# Reshaping a helical minibinder against a DsrE/DsrF-like protein

The surface covered by this binder combines a helix with neighboring strands and loops. Methionine, phenylalanine, leucine and tryptophan side chains form a hydrophobic patch, while arginines, histidines, glutamines and exposed backbone offer polar partners. It belongs to a DsrE/DsrF-like family protein from Limnohabitans sp.

Target sequence: MSRTIFALLLALAFSGSGRAQDKAPLFINLASEGHRATMALTFGTRQLEQGHPVTFFINSEAARLVSRAYAKQYGKQQEMIENLLDKGAVILVAPMFMQENGVSPKDLMPGVTLSAPQTGSTYLYKPQTLTLSW

Starting minibinder, 65 residues: DDEEEKKEEYEKAEKIFEIFFEMMDKEMEKAVKDGSPEARKELQQFIDEAEAMFEAIMEEMEEEE

A model of the two together, with the target as the first chain:
Amino acid sequence: MSRTIFALLLALAFSGSGRAQDKAPLFINLASEGHRATMALTFGTRQLEQGHPVTFFINSEAARLVSRAYAKQYGKQQEMIENLLDKGAVILVAPMFMQENGVSPKDLMPGVTLSAPQTGSTYLYKPQTLTLSW
Amino acid sequence: DDEEEKKEEYEKAEKIFEIFFEMMDKEMEKAVKDGSPEARKELQQFIDEAEAMFEAIMEEMEEEE
């Protein structure tokens, strides 16, 4: 097994061809709204663009971020969320936090996934996953 | 022009934020490479510190107008 050949293959993959690189997944626990949420969405977007798989777990007051009923308040963040979804990020929200924050399932942004406990665990426990909290 | 000065201040803040995000990107890659629990904790601490600085910058920029 040659580390030199492996390093060359990794460098070539980084320099141009697709998103098939084996990059560590990023799991972002997003519980905040406002500027903290904007920063988390920005960082996740940057990591996704660099080829890391990115999952957001939306909880607590952040549940409002994924509701179209709050588009006036969170319009900028919702644009970022749409972009993340378009680029293949996974965005999860637990129904409990939707209910606690008055978020109706009918208003959920398209592409956001209702999370059962096992759904979050599937993404959290992918090999080499890094977790960050906001 | 007051509007032009304000635009220049936002452009400077964007550059500072980009530098901080570039530093966060580097810390992310270091944590990936290291893989240890300590490296992962250090990444979260760096993120927390960067957020505090971003919040302070945003507060200084808010609502004079």

Every structure and binding outcome here comes from computation rather than experiment.

Helix 1 of the binder places F21, M24 and M28 against target F43, while E18 and D25 form salt bridges with target R46. Helix 2 runs R40, L43, Q44 and I47 along the target's final stretch, T129 to W134, then brings E51 and F54 to target M39. Each trial makes one or more replacements in the best design so far and is compared with it.

## Trial 1: E29Q

Grafting E29Q onto the starting design leaves its predicted grip on the target about the same. E29, on binder helix 1, forms a hydrogen bond with target H52, whereas glutamine only grazes target Q50. The two side chains are nearly the same shape, which suggests that neither the charge nor that hydrogen bond is essential. E29 stays.

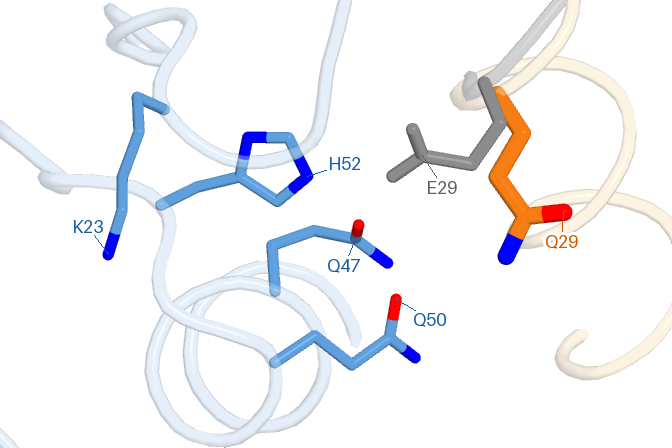
E29Q near target K23, Q47, Q50 and H52, with the old side chain gray, the new one orange and target residues blue. Each close-up shows one of several predicted models, with close polar atoms joined by dashes; only those that persist from model to model count as bonds in the text.

## Trial 2: E29T

Put simply, E29T is predicted to make this binder stick less tightly. Glutamate reaches target H52, but the threonine variant cannot be placed reliably, so its contacts are unknown. Threonine is shorter and branches next to the backbone, which may suit this helical site less well than glutamate or glutamine. The replacement is dropped.

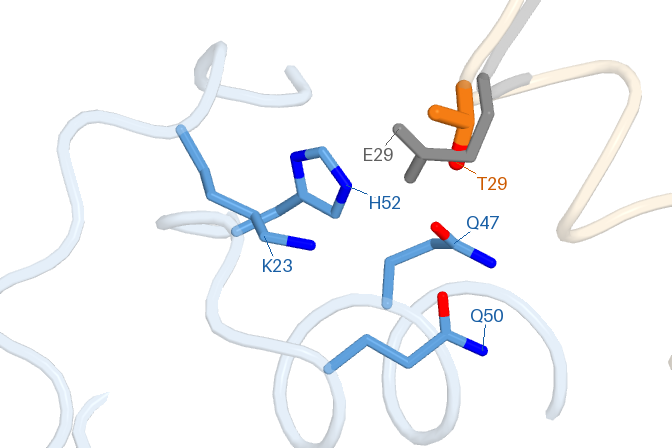
E29T laid onto the earlier design's pose, near target Q47, Q50 and H52.

## Trial 3: F54M

As a result of F54M, predicted affinity is gained. On binder helix 2, both the old ring and the new methionine rest against target M39. The new contacts appear elsewhere: binder I47 meets target F43, and binder M58 meets target H35. A flexible side chain may let the helix settle more comfortably than a rigid ring does. F54M is carried forward.

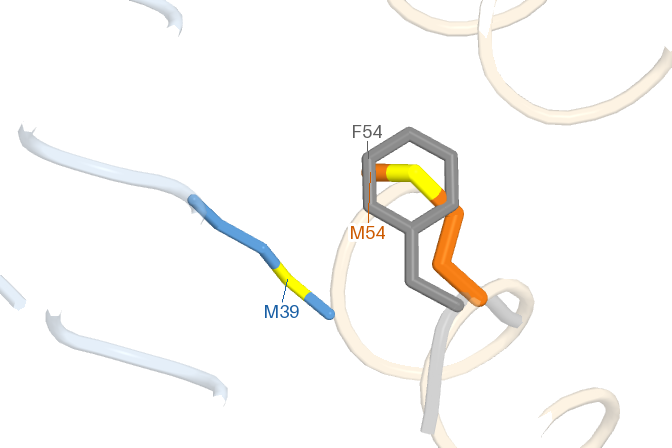
F54M beside target M39.

## Trial 4: F21Y+Q44R

Carrying F21Y+Q44R, the binder is greatly impaired in predicted binding relative to the best design so far. Binder F21 nestles among target M39, T42, F43 and R46, while binder Q44 touches target L132 and hydrogen-bonds to the backbone of S133. The variant has no dependable pose. Either the added hydroxyl or the longer, charged arginine could interfere, and this trial cannot separate them. Neither is kept.

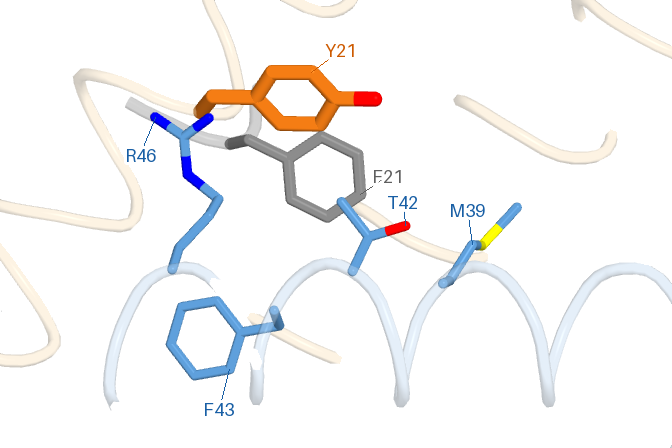
F21Y laid onto the earlier design's pose, with target M39, T42, F43 and R46.

## Trial 5: F21Y+A50L

The outcome of F21Y+A50L is a modelled complex about as stable as before. Tyrosine keeps the contacts with target T42 and R46 but loses M39 and F43. Binder position 50 makes no lasting target contact as alanine or leucine. Tyrosine is thus tolerated in this pairing, which casts suspicion on Q44R in trial 4, although A50L could be compensating here. The pair is not adopted.

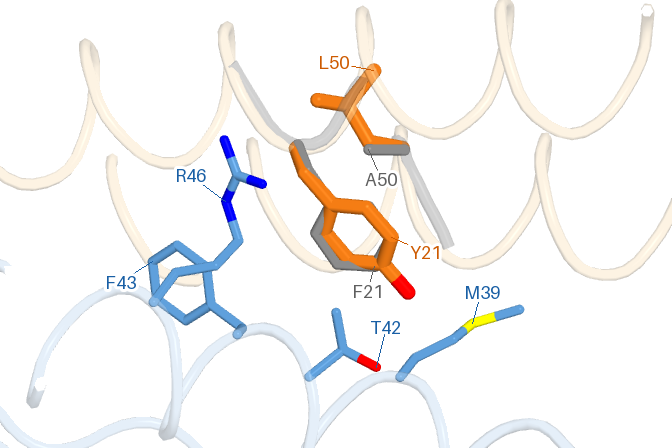
F21Y+A50L with target M39, T42, F43 and R46.

## Trial 6: I47F

Grafting I47F onto the best design so far greatly loosens its predicted grip. I47, on binder helix 2, fits against target F43, L132 and W134, and with phenylalanine no reliable arrangement emerges. Both side chains are hydrophobic, so the likely problem is shape: a broad ring may not fit among such bulky neighbors. I47 stays.

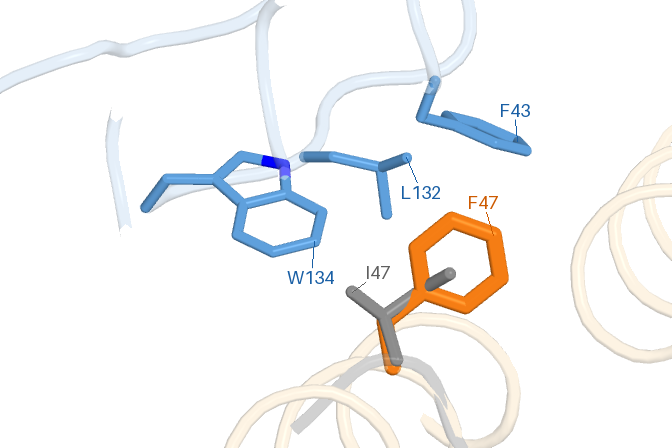
I47F with target F43, L132 and W134.

## Trial 7: E29F

Put simply, E29F is expected to make the binder stick far less tightly. It removes the carboxylate that bonds to target H52, and the variant's placement is uncertain. Since glutamine loses that bond harmlessly, the likelier trouble is a large nonpolar ring at a site suited to a slender polar side chain. It is discarded.

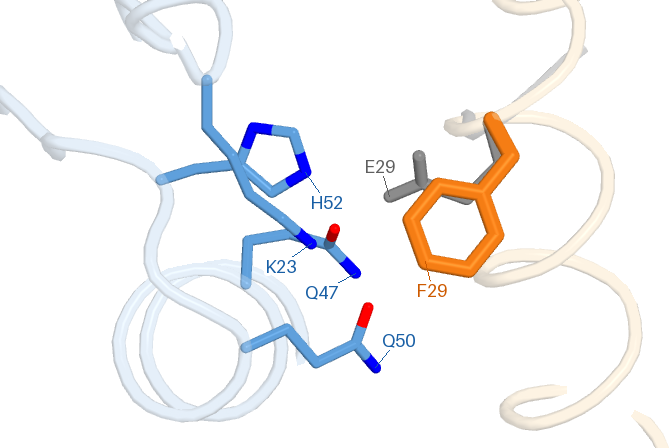
E29F laid onto the earlier design's pose, near target Q47, Q50 and H52.

## Trial 8: E51T

As a result of E51T, a large amount of predicted affinity is gained. E51, on binder helix 2, lies against target R36, M39 and W134 and forms a salt bridge with R36. Threonine gives up the bridge, still touches R36 and M39, and hydrogen-bonds to W134. Binder E55 also comes against target R36, while binder I47 loses target F43.

Partly burying a charge means stripping away its water, a cost that a salt bridge does not always repay. A compact, neutral side chain with a hydroxyl plausibly serves this site better. E51T is carried forward.

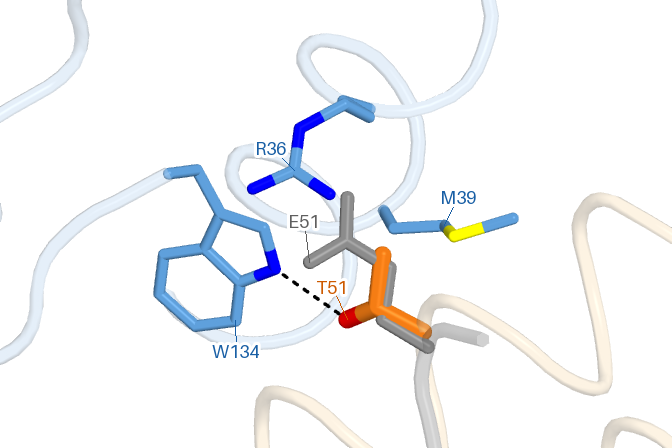
E51T with target R36, M39 and W134.

## Trial 9: F21N

Carrying F21N, the binder is impaired in predicted binding. Where phenylalanine covers target M39, T42, F43 and R46, asparagine reaches only R46. The hydrogen bond from binder E29 to target H52 also disappears. The small polar side chain probably leaves hydrophobic surface poorly covered in this design. F21 stays.

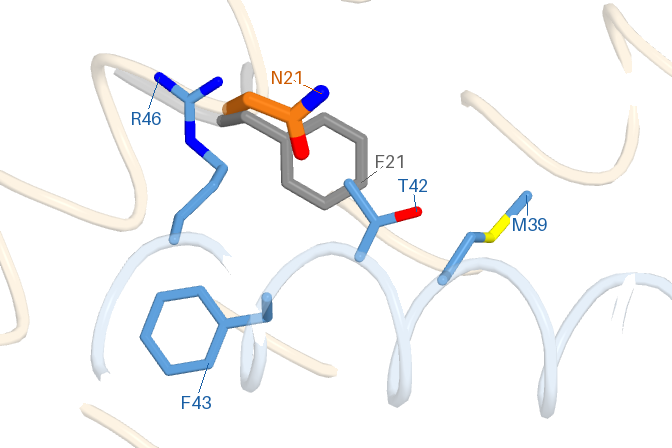
F21N with target M39, T42, F43 and R46.

## Trial 10: F21N+I47V

The outcome of F21N+I47V is a less stable modelled complex. Asparagine again retains only target R46, while valine preserves isoleucine's contacts with target L132 and W134. F21N is already unfavorable alone, so valine evidently fails to rescue it, but its own effect is unresolved. Both replacements are dropped.

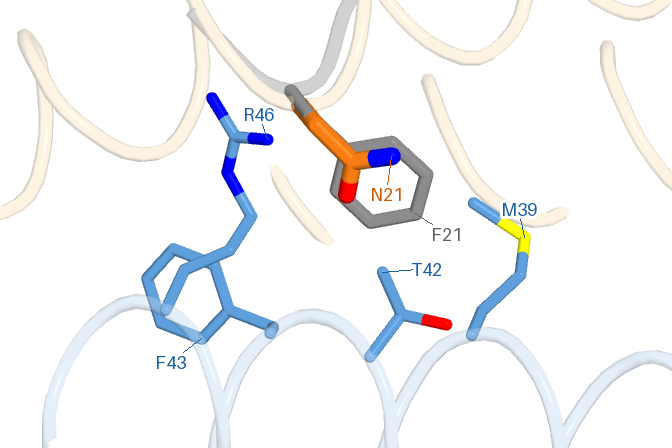
F21N beside target M39, T42, F43 and R46.

## Trial 11: R40F+E62R

Grafting R40F+E62R onto the best design so far sharply loosens its predicted grip. At binder position 40, phenylalanine still touches target L130 but cannot make arginine's hydrogen bond to the T129 backbone. At the other end of helix 2, R62 loses glutamate's bond to target H35, and binder M58 parts from target M39. Losing polar anchors at both ends may explain the result, though neither replacement is isolated. Neither is kept.

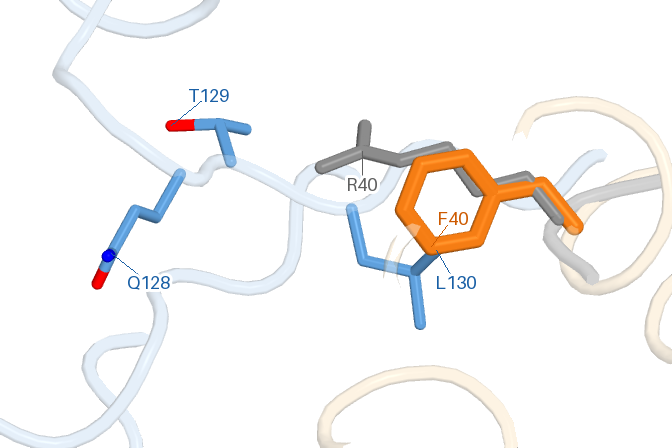
R40F with target Q128, T129 and L130.

## Trial 12: D25F

Put simply, D25F makes the binder stick far less tightly in the prediction. D25, on helix 1, forms a salt bridge with target R46 and hydrogen bonds with target Q47 and Q50. The variant yields no trustworthy pose, but a phenyl ring can supply none of those bonds, a likely reason for the loss. D25 stays.

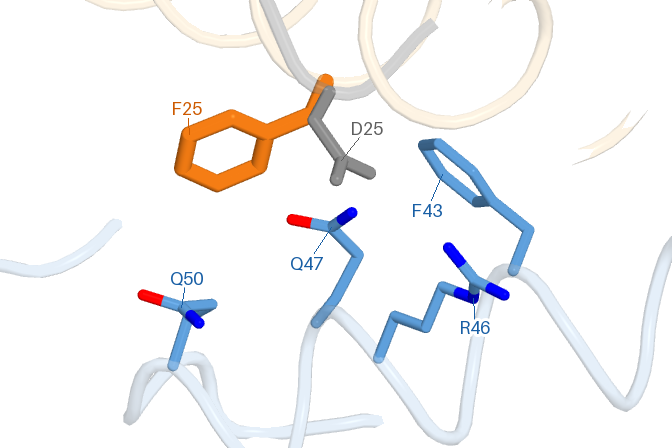
D25F with target F43, R46, Q47 and Q50.

## Trial 13: E55A+M58A

As a result of E55A+M58A, much predicted affinity is lost. Binder E55 lies against target R36 and M39 and pairs with the arginine's charge, while binder M58 covers target H35 and M39. The variant cannot be positioned with confidence. Alanines are probably too short to maintain this part of the interface, though the share due to each is unknown. The pair is discarded.

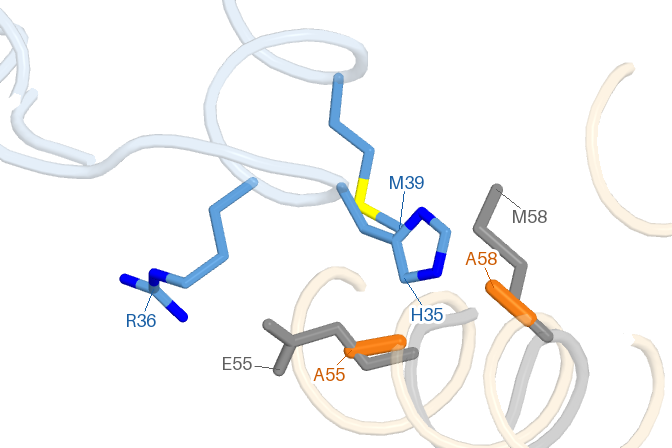
E55A+M58A laid onto the earlier design's pose, with target H35, R36 and M39.

## Trial 14: M28F+E63A

Carrying M28F+E63A, the binder is improved in predicted binding. On helix 1, F28 keeps methionine's contacts with target L26, F43, H52 and L130 and adds Q47. Binder position 63 has no persistent target contact before or after, and binder M58 loses target M39. Fuller packing by the ring is a plausible explanation, but an indirect contribution from E63A cannot be excluded. Both are carried forward.

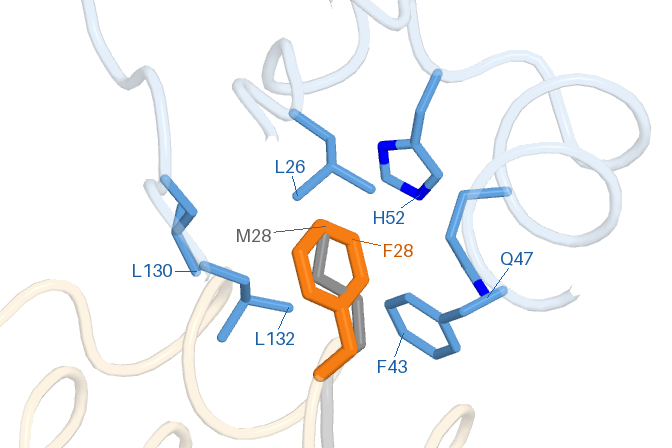
M28F with target L26, F43, Q47, H52, L130 and L132.

## Trial 15: M24K+A52D

The outcome of M24K+A52D is a strongly destabilized modelled complex. Binder M24 rests on target F43, whereas binder A52 has no regular partner on the target. No reliable pose shows where the new side chains go. Lysine brings charge to a hydrophobic contact, and aspartate favors helices less than alanine does, so either could contribute. Neither is kept.

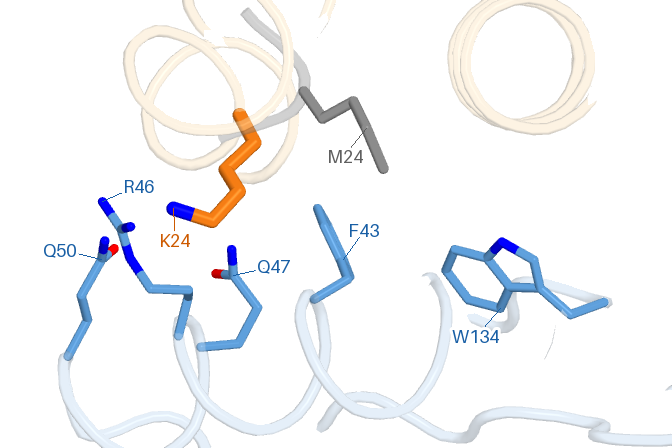
M24K with target F43, R46, Q47, Q50 and W134.

## Trial 16: M24K

Grafting M24K alone onto the best design so far greatly loosens its predicted grip. Lysine touches target F43 just as methionine does, so the contacts do not explain the loss. The cost of holding a charge against hydrophobic surface may. This replacement is damaging without A52D, and M24 stays.

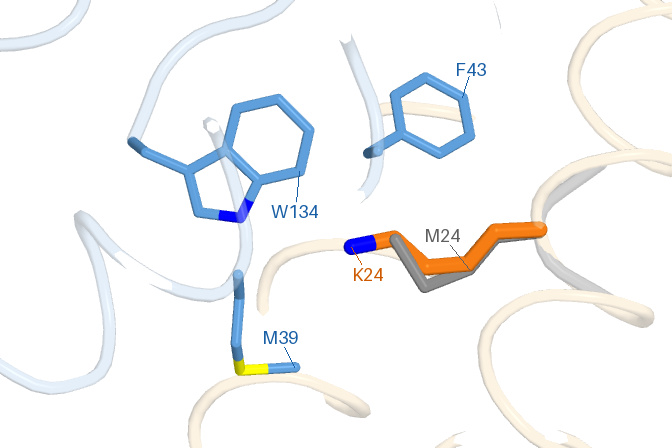
M24K with target M39, F43 and W134.

## Trial 17: E62D

Put simply, E62D is predicted to leave the binder sticking about as before. Near the end of helix 2, aspartate retains glutamate's hydrogen bond to target H35. The site appears to tolerate a shorter reach when the carboxylate remains. The design keeps E62.

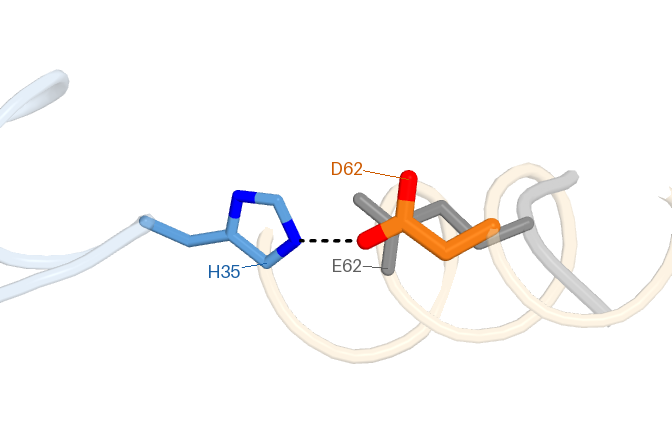
E62D beside target H35.

## Trial 18: M24K+V32A

As a result of M24K+V32A, predicted affinity falls steeply. Binder M24 contacts target F43, and binder V32 contacts target A24 and L130, but the variant's contacts cannot be assigned reliably. M24K alone causes a large loss, so this says little about trimming valine to alanine. Both are dropped.

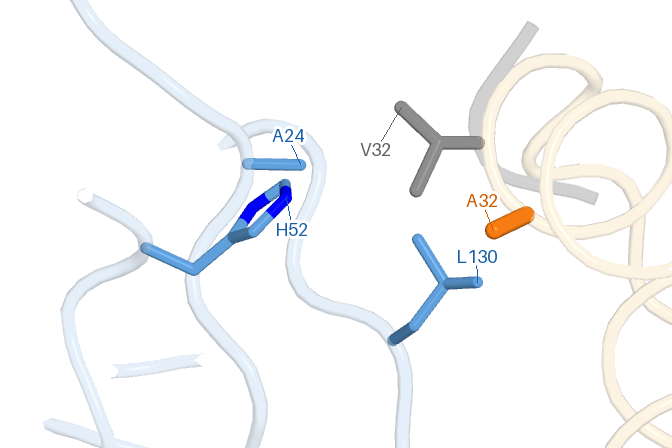
V32A laid onto the earlier design's pose, with target A24, H52 and L130.

## Trial 19: F21N+M58L

Carrying F21N+M58L, the binder is essentially unchanged in predicted binding. Asparagine again gives up target M39, T42 and F43 and keeps R46, while leucine touches target H35 as methionine does. These contacts do not explain why the penalty of trials 9 and 10 is absent. M58L may compensate, or the design with M28F+E63A may depend less on F21. The pair is not adopted.

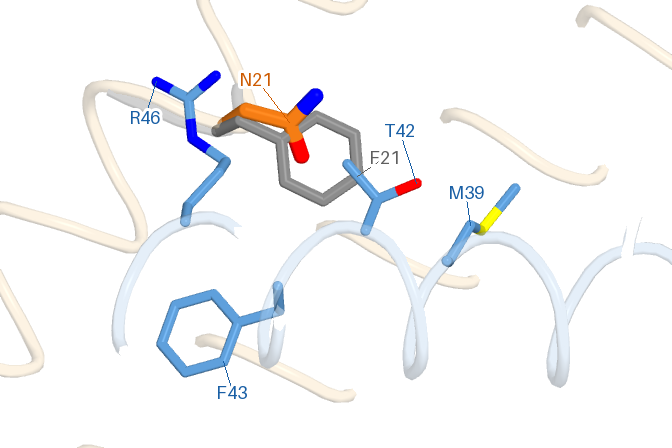
F21N near target M39, T42, F43 and R46.

## The resulting design

The best design overall comes from trial 14 and carries M28F+E51T+F54M+E63A. It is predicted to bind far better than the starting design, and its interface is modelled with confidence.

Final sequence: DDEEEKKEEYEKAEKIFEIFFEMMDKEFEKAVKDGSPEARKELQQFIDEATAMMEAIMEEMEAEE

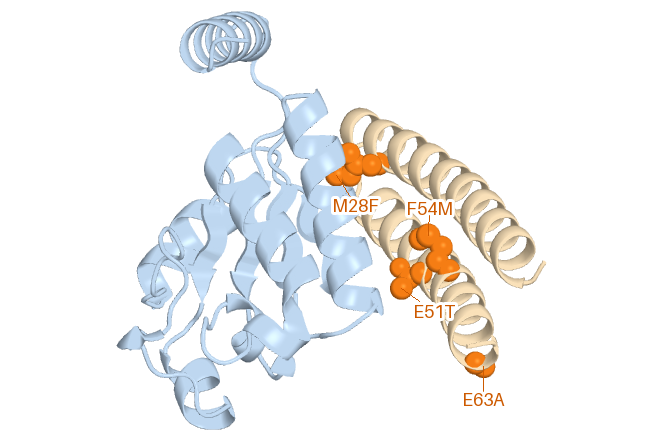
The whole final complex, with the target pale blue, the binder pale orange and side chains that differ from the start as orange spheres.

## What this target wants from a binder

The predictions favor well-fitted hydrophobic side chains over target M39, F43, L130, L132 and W134. On binder helix 1, that means methionine at 24 and phenylalanine at 28, the latter tested only alongside E63A. Phenylalanine at 21 gives the broadest coverage of the residues tried there, although tyrosine and asparagine are tolerated in particular pairings. On helix 2, the predictions prefer isoleucine to phenylalanine at 47, flexible methionine at 54, and small, neutral threonine at 51, hydrogen-bonded to target W134.

Around this core they favor polar partners: binder D25 facing target R46 and Q47, glutamate or glutamine at binder position 29, and either acidic residue at 62 facing target H35. Binder R40 and Q44, which bond to the target backbone, and binder E55 and M58, which lie by target R36 and H35, seem worth preserving, though the evidence comes only from paired replacements.

The predictions disfavor lysine at binder position 24, phenylalanine at 25, 29 or 47, and threonine at 29. Added bulk looks most promising where there is hydrophobic surface to cover and room to hold it.